The target is the lipoyl-binding domain of the lipoamide acyltransferase component of the Bacillus subtilis branched-chain alpha-keto acid dehydrogenase complex.

Target sequence: IEQMTMPQLGESVTEGTISKWLVAPGDKVNKYDPIAEVMTDKVNAEVPSSFTGTITELVGEEGQTLQVGEMICKIE

Starting nanobody, numbered sequentially along the chain: QVQLVESGGGSVQAGGSLRLSCAASGVTLSNYDVGWFRQAPGKQREFVAAIDSSDGSTYYADSVKGRFTITRDNAKNTMYLQMDSLKPEDTAVYYCNAFLLEGGSFTPDYWGQGTQVTVSS

Here is the predicted structure of the unmutated complex.
Amino acid sequence: IEQMTMPQLGESVTEGTISKWLVAPGDKVNKYDPIAEVMTDKVNAEVPSSFTGTITELVGEEGQTLQVGEMICKIE
Amino acid sequence: QVQLVESGGGSVQAGGSLRLSCAASGVTLSNYDVGWFRQAPGKQREFVAAIDSSDGSTYYADSVKGRFTITRDNAKNTMYLQMDSLKPEDTAVYYCNAFLLEGGSFTPDYWGQGTQVTVSS
Repeated sequence: IEQMTMPQLGESVTEGTISKWLVAPGDKVNKYDPIAEVMTDKVNAEVPSSFTGTITELVGEEGQTLQVGEMICKIE
Repeated sequence: QVQLVESGGGSVQAGGSLRLSCAASGVTLSNYDVGWFRQAPGKQREFVAAIDSSDGSTYYADSVKGRFTITRDNAKNTMYLQMDSLKPEDTAVYYCNAFLLEGGSFTPDYWGQGTQVTVSS
């Protein structure tokens, strides 16, 4: 099981909001496939998967703000 | 000082081609995953293409597979995006990015300033 975390999408950004999940638990993804849309004060971007595998858990609801470095999903 | 500078953008008609360049200084691109994101008005930056730093494999978003080709010239510290069979939905500001995906973290360490691509129908 690997973890993926809230990215720092822009300079001095400390938090981001999950605006939309693009995957669900049970979905198979390849590395670089977008898994979420994240909004910050500086940059809004799709977050690419760091791994190829199956999504096992999503952490955080759409609209929820998380700190940079907090876990946002698990993949195996 | 790290700097990524995009060039090669412009206006083309649907079905046309453009080649974008991203020249880097202050950073060695071969040490990073390198790629392109794009941002249409009112939308977030979406992933387009990347070259994996570990093995040089290339990856593409489904919307551009078969039409776009990413390459890198390490001697010139420059990467390229060849865009063929362009469609109006490819209209966006294109950003080059040097980033890492290590340890489950997407770390977009460096973004360029962007180059506009406009595709008319």

All structures and binding outcomes here are computed predictions, not laboratory measurements.

## Mutant 1: Positions 59, 103 and 104

What does Tyr59Glu + Gly103His + Gly104Asp do to the binder? Tyr59 rests against target Tyr32, Gly103 grazes target Gln3 and Phe51, and Gly104 shares a backbone hydrogen bond with target Thr5.

Predicted binding is far weaker, so the starting design remains the reference for comparison. No reliable pose emerges. Losing an aromatic contact or glycine flexibility could be responsible, but the effects cannot be separated.

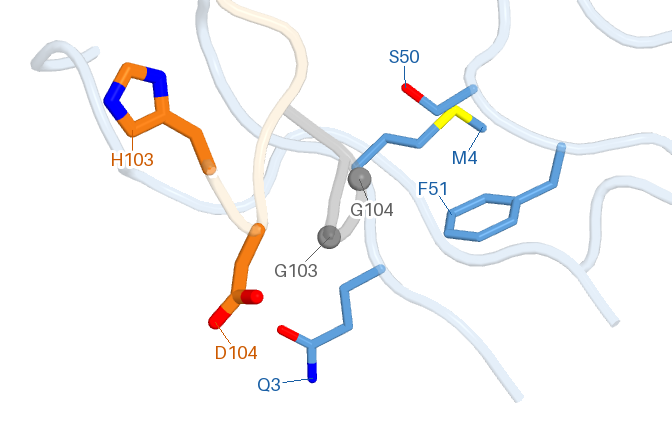
Gly104Asp + Gly103His overlaid on the earlier pose near target Gln3, Met4, Ser50 and Phe51, with old side chains gray, new ones orange and target residues blue. Each close-up shows one of several predicted models, with close polar atoms joined by dashes; the discussion ignores those that don't recur across predictions.

## Mutant 2: Position 99

Binder Phe99, in CDR3, lies against target Tyr32. What happens when Phe99Val removes its ring?

Predicted binding is essentially unchanged, and the reference stays. Val99 makes no lasting contact and the pose shifts. Binder Phe37 reaches target Pro48 while binder Asp33 loses its hydrogen bond to target Tyr32, so gains and losses may cancel.

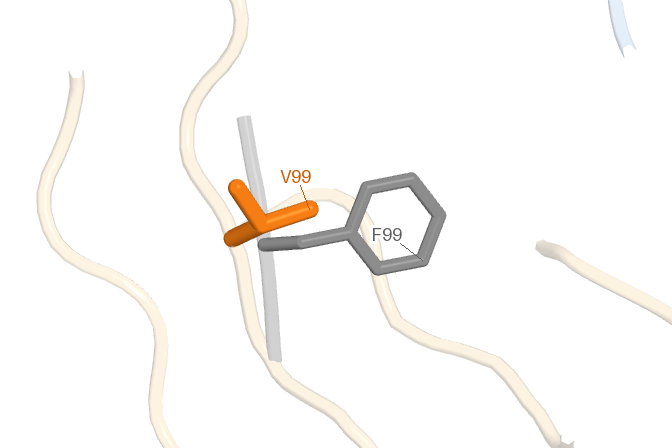
Phe99Val, with the old binder overlaid on the new pose and no target residue close enough to draw.

## Mutant 3: Positions 33 and 51

How does Asp33Ile + Ile51Met fare? Binder Asp33 hydrogen-bonds to target Tyr32, which binder Ile51 only brushes.

The mutant is far inferior by the score and is dropped. Its placement is uncertain. Isoleucine's side chain cannot replace aspartate's hydrogen bond, a plausible cause, though Met51 may contribute.

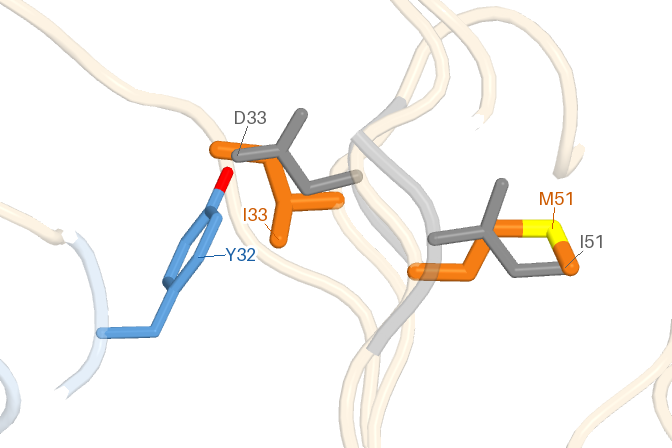
Asp33Ile + Ile51Met beside target Tyr32.

## Mutant 4: Position 30

Binder Ser30, in CDR1, has no persistent contact with the target. Does Ser30Arg matter?

It is predicted to impair binding, so serine stays. The mutant has no dependable pose, leaving no contacts to explain the loss.

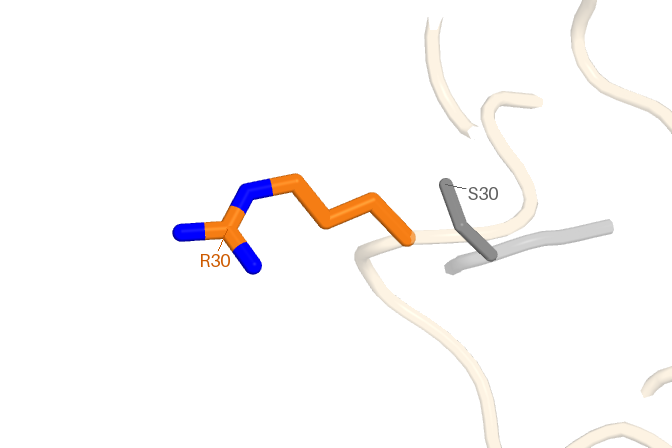
Ser30Arg, with no target residue within drawing range.

## Mutant 5: Positions 108 and 109

What follows from Pro108Met + Asp109Val in CDR3? Pro108 sits against target Gln8 and Leu9, while Asp109 has no regular target partner.

The modelled interface improves, and this mutant becomes the reference. Met108 touches target Gln8, while Val109 packs against target Pro7 and Leu9 and forms a backbone hydrogen bond with Gln8. The pose shifts: binder Asp33 gains a salt bridge to target Lys31, and binder Gln44 leaves target Glu37 and Asn44. Valine probably suits this nonpolar patch better than a carboxylate does, although neither mutation is tested alone.

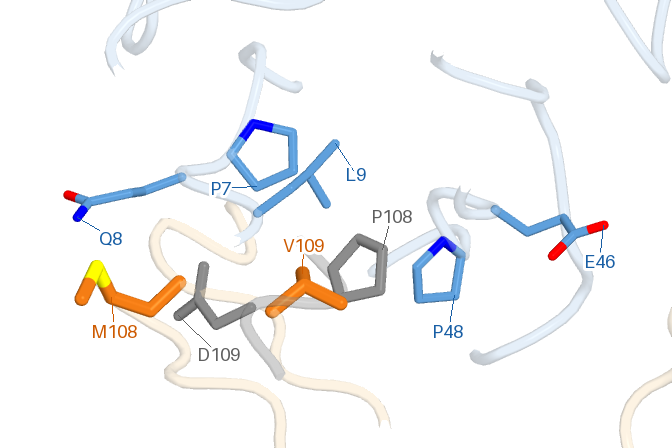
Pro108Met + Asp109Val near target Pro7, Gln8, Leu9, Glu46 and Pro48, with the old binder overlaid on the new pose.

## Mutant 6: Position 52

Binder Asp52, in CDR2, forms a salt bridge with target Lys31. What does lengthening it through Asp52Glu do?

The modelled interaction is about as strong as before, and the reference keeps aspartate. Glu52 makes the same bridge, suggesting that either acid can reach the flexible lysine.

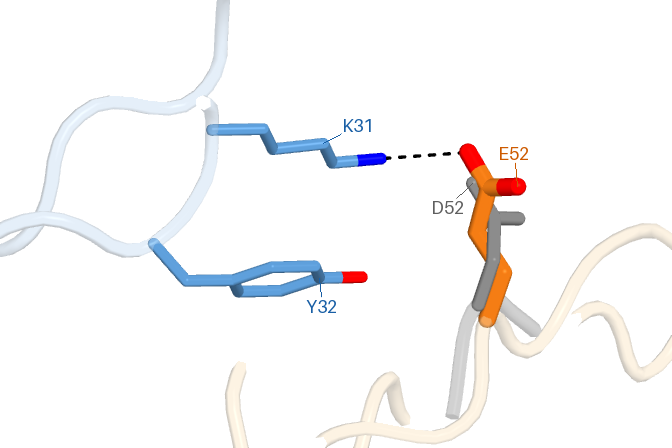
Asp52Glu beside target Lys31 and Tyr32.

## Mutant 7: Position 105

What is the effect of Ser105Asn? This CDR3 serine hydrogen-bonds to the target backbone at Gln3 and Thr5.

Predicted binding holds level, and the mutation is not adopted. Asn105 keeps those bonds, so its amide apparently substitutes for the hydroxyl. Elsewhere, some packing is gained, while binder Arg45 loses its salt bridge to target Glu46.

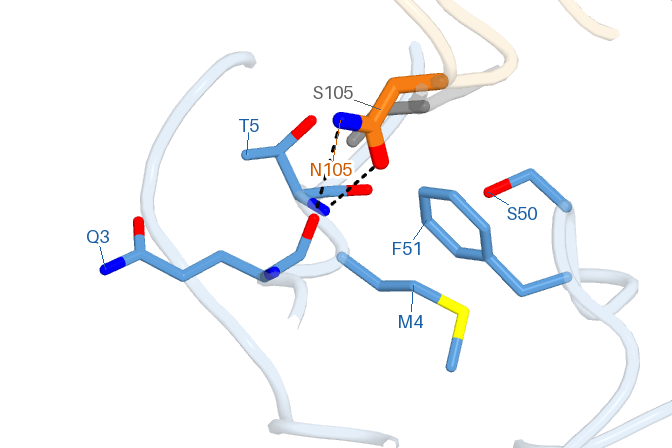
Ser105Asn near target Gln3, Met4, Thr5, Ser50 and Phe51.

## Mutant 8: Position 105

How does Ser105Thr compare, replacing the same serine bonded to the backbone of target Gln3 and Thr5?

The modelled interaction gets stronger, making this the new reference. Thr105 hydrogen-bonds to target Thr5, and the bridge from binder Arg45 again disappears. Threonine keeps a hydroxyl and adds a branch that may steady the loop, but the contacts alone do not explain the gain.

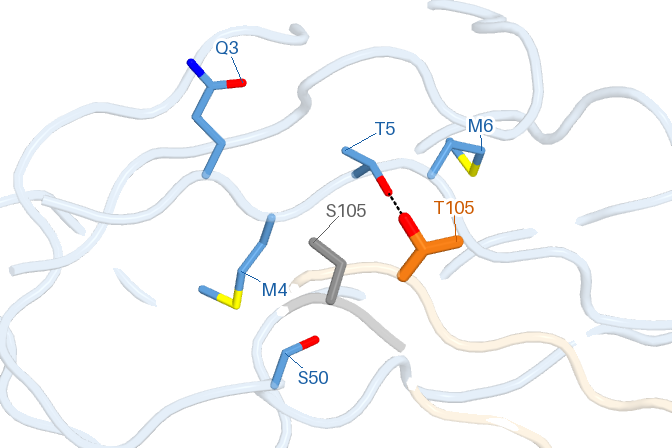
Ser105Thr near target Gln3, Met4, Thr5, Met6 and Ser50.

## Mutant 9: Positions 53 and 108

What comes of Ser53Gly + Met108Asn? Binder Ser53 makes no stable target contact, while Met108 here touches target Leu9 and shares a backbone hydrogen bond with target Gln8.

The modelled interface deteriorates, and the reference stands. Asn108 hydrogen-bonds to Gln8 but lacks the Leu9 packing, and Gly53 remains unengaged. Either lost nonpolar contact or a looser CDR2 could be the cost.

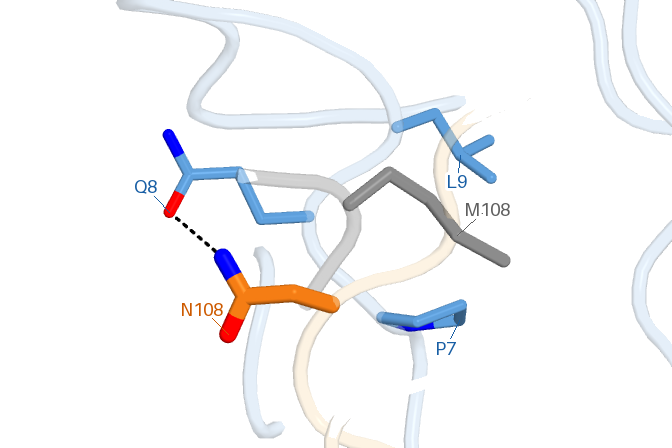
Met108Asn beside target Pro7, Gln8 and Leu9.

## Mutant 10: Positions 104 and 106

The backbone of binder Gly104 bonds to target Thr5 and Ser50, and binder Phe106 nestles among target Tyr32, Pro48, Ser49 and Ser50. What does enlarging both with Gly104Val + Phe106Trp do?

Predicted binding is weaker, so neither is kept. Val104 meets target Phe51 but loses the Ser50 bond. Trp106 retains the ring's partners, reaches target Lys31 and adds hydrogen bonds to Pro48 and Ser50. The extra bulk may strain the loop despite these added contacts.

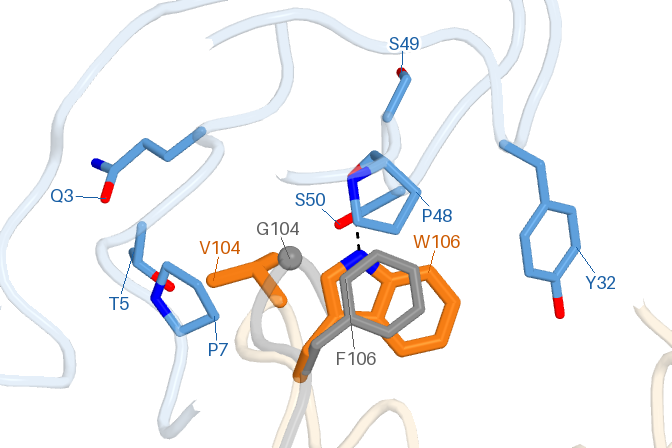
Gly104Val + Phe106Trp among target Thr5, Tyr32, Pro48, Ser49 and Ser50.

## Mutant 11: Position 99

What if Phe99Tyr adds a hydroxyl to the binder ring that touches target Tyr32?

This mutant is inferior by the score and is set aside. Tyr99 keeps that contact and also reaches target Pro48. Burying a hydroxyl without a bonding partner may outweigh the extra packing.

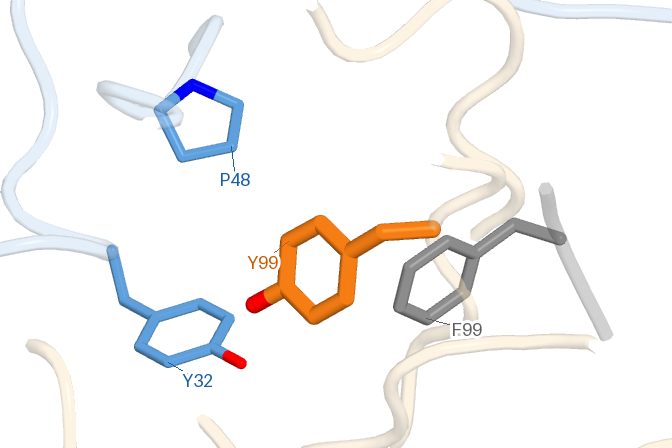
Phe99Tyr beside target Tyr32 and Pro48.

## Mutant 12: Positions 54, 58 and 99

How does the binder respond to Ser54Tyr + Thr58Leu + Phe99Ala? Ser54 and Thr58, in CDR2, have no consistent target contacts, while Phe99 leans on target Tyr32.

Predicted binding is far stronger, and all three mutations enter the reference. None of the new residues steadily touches the target. Instead, binder Val2 gains a backbone hydrogen bond to target Glu11, and binder Gln44 and Val109 reach target Leu22 and Pro48, respectively. A small residue at 99 may let the surfaces settle together, but valine there was neutral in the starting design, and alanine is never tested alone.

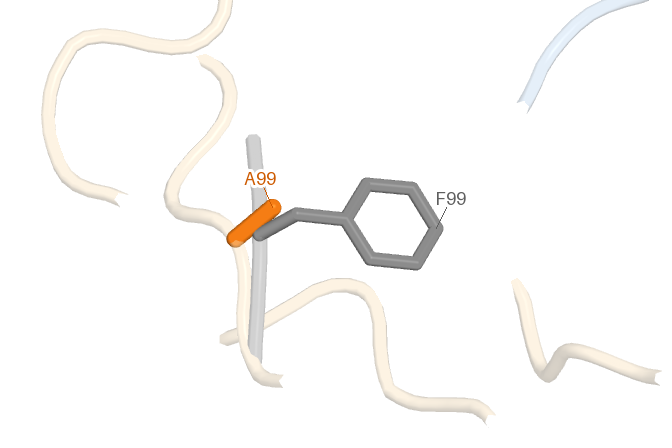
Phe99Ala, with the old binder overlaid on the new pose and no target residue near enough to show.

## Mutant 13: Positions 102, 108 and 109

What does Glu102Ala + Met108Gly + Val109Ala do in CDR3? Glu102 has no steady partner, Met108 touches target Gln8, and Val109 packs against target Pro7, Leu9 and Pro48.

The modelled interface deteriorates sharply, and the reference is retained. Ala102 stays unengaged, Gly108 only skims Gln8, and Ala109 keeps a backbone bond to Gln8 without valine's packing. The pose shifts, and binder Asp33 and Phe37 stop packing against target Tyr32. Lost nonpolar surface is the likely cause.

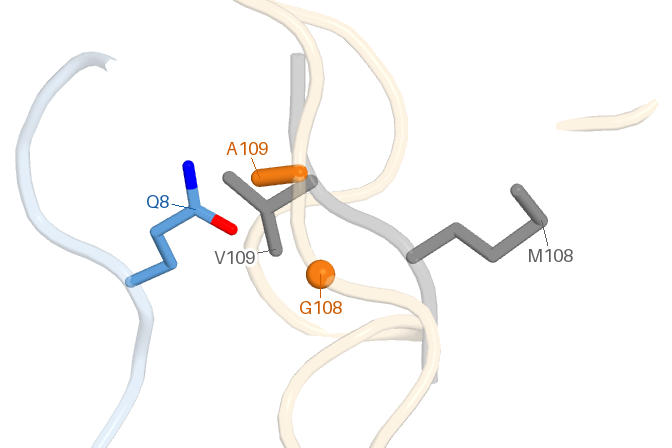
Met108Gly + Val109Ala near target Gln8, with the old binder overlaid on the new pose.

## Mutant 14: Positions 106, 107 and 109

Binder Phe106 lies against target Tyr32 and Pro48 through Ser50, binder Thr107 pairs backbones with target Gln8, and binder Val109 covers target Pro7, Leu9 and Pro48. What results from Phe106Gln + Thr107Leu + Val109Tyr?

The modelled interaction gets much weaker, so the mutant is discarded. In a shifted pose, Gln106 hydrogen-bonds to target Thr5 and Gln8, Leu107 loses steady contact, and Tyr109 touches target Pro7 and Gln8. The new polar bonds probably cannot repay the lost packing, though no single mutation can be blamed.

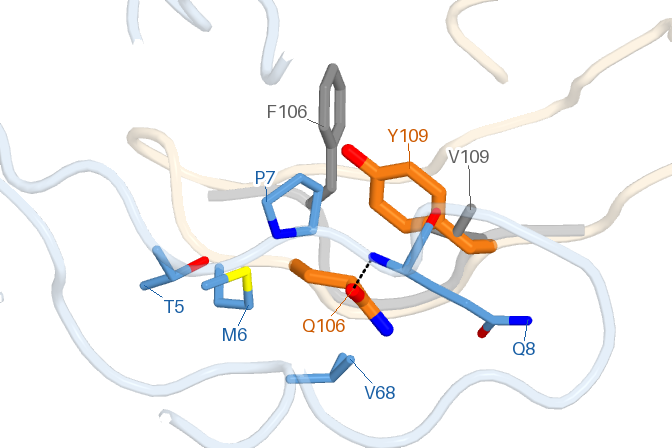
Phe106Gln + Val109Tyr near target Thr5, Met6, Pro7, Gln8 and Val68, with the old binder overlaid on the new pose.

## Mutant 15: Position 97

Binder Asn97, at the base of CDR3, makes only glancing contact with target Pro48. How does Asn97Lys perform?

It is predicted to impair binding severely, and asparagine stays. Lys97 merely brushes target Tyr32 and Pro48. These contacts explain little, though an unpaired charge in a sheltered spot could be costly.

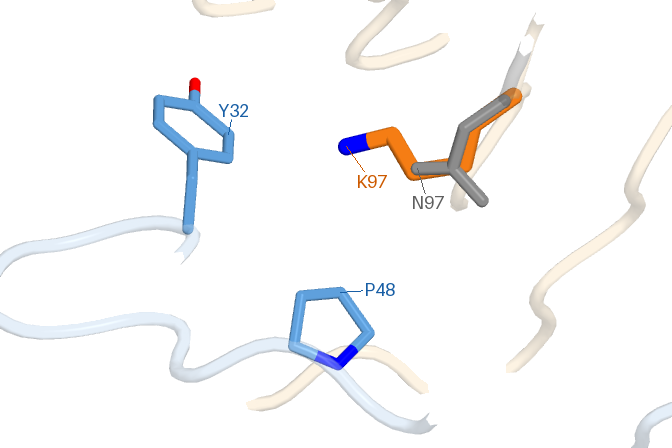
Asn97Lys near target Tyr32 and Pro48.

## Mutant 16: Positions 29, 58 and 108

What happens with Leu29Phe + Leu58Thr + Met108Asn? Binder Leu29 and Leu58 lack lasting target contacts, and Met108 rests on target Gln8.

The mutant is comparable by the score, leaving the reference in place. Phe29 and Thr58 remain unengaged, Asn108 grazes target Pro7 and Gln8, and binder Tyr110 gains contact with target Leu9. Neither Leu58 nor Met108 seems indispensable here, although the mutations could offset one another.

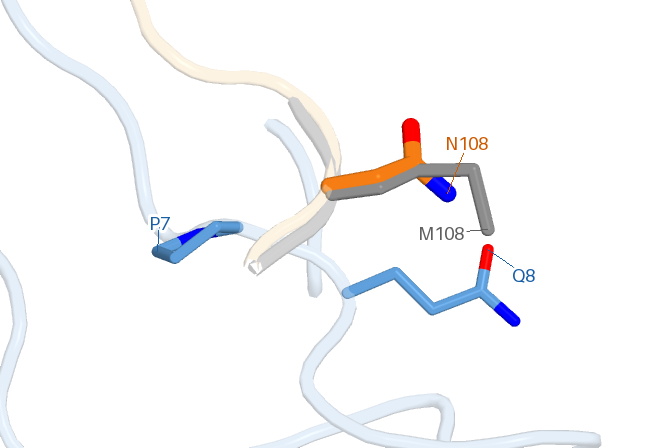
Met108Asn beside target Pro7 and Gln8.

## What the target wants

The best design is mutant 12, which carries Ser54Tyr + Thr58Leu + Phe99Ala + Ser105Thr + Pro108Met + Asp109Val. Its interface is modelled with confidence, and its predicted binding is far stronger than the starting design's.

Final sequence: QVQLVESGGGSVQAGGSLRLSCAASGVTLSNYDVGWFRQAPGKQREFVAAIDSYDGSLYYADSVKGRFTITRDNAKNTMYLQMDSLKPEDTAVYYCNAALLEGGTFTMVYWGQGTQVTVSS

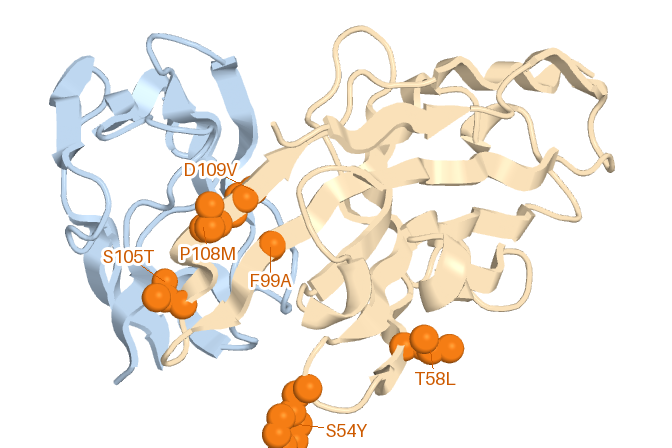
The whole final complex, with the target pale blue, the binder pale orange and side chains that differ from the start as orange spheres.

The predictions favor a CDR3 that follows the target from Thr5 to Leu9, combining backbone hydrogen bonds with well-fitted side chains. That means threonine at binder position 105 against target Thr5, phenylalanine at 106 against target Tyr32 and Pro48 through Ser50, and a compact hydrophobe such as valine at 109 against target Pro7, Leu9 and Pro48. Position 108 appears less exacting.

They also favor surrounding target Tyr32 with binder Phe37, Phe47, Ala50 and Tyr59, while acids meet target Lys31: aspartate at binder position 33, and aspartate or glutamate at 52. Binder position 99 needs no ring and is alanine in the best design.

The predictions argue against Arg30, Lys97 and Tyr99 in the binder. With less certainty about individual causes, they also disfavor removing Asp33 or Tyr59, replacing Gly104, exchanging Phe106 for tryptophan or glutamine, and shrinking or greatly enlarging Val109.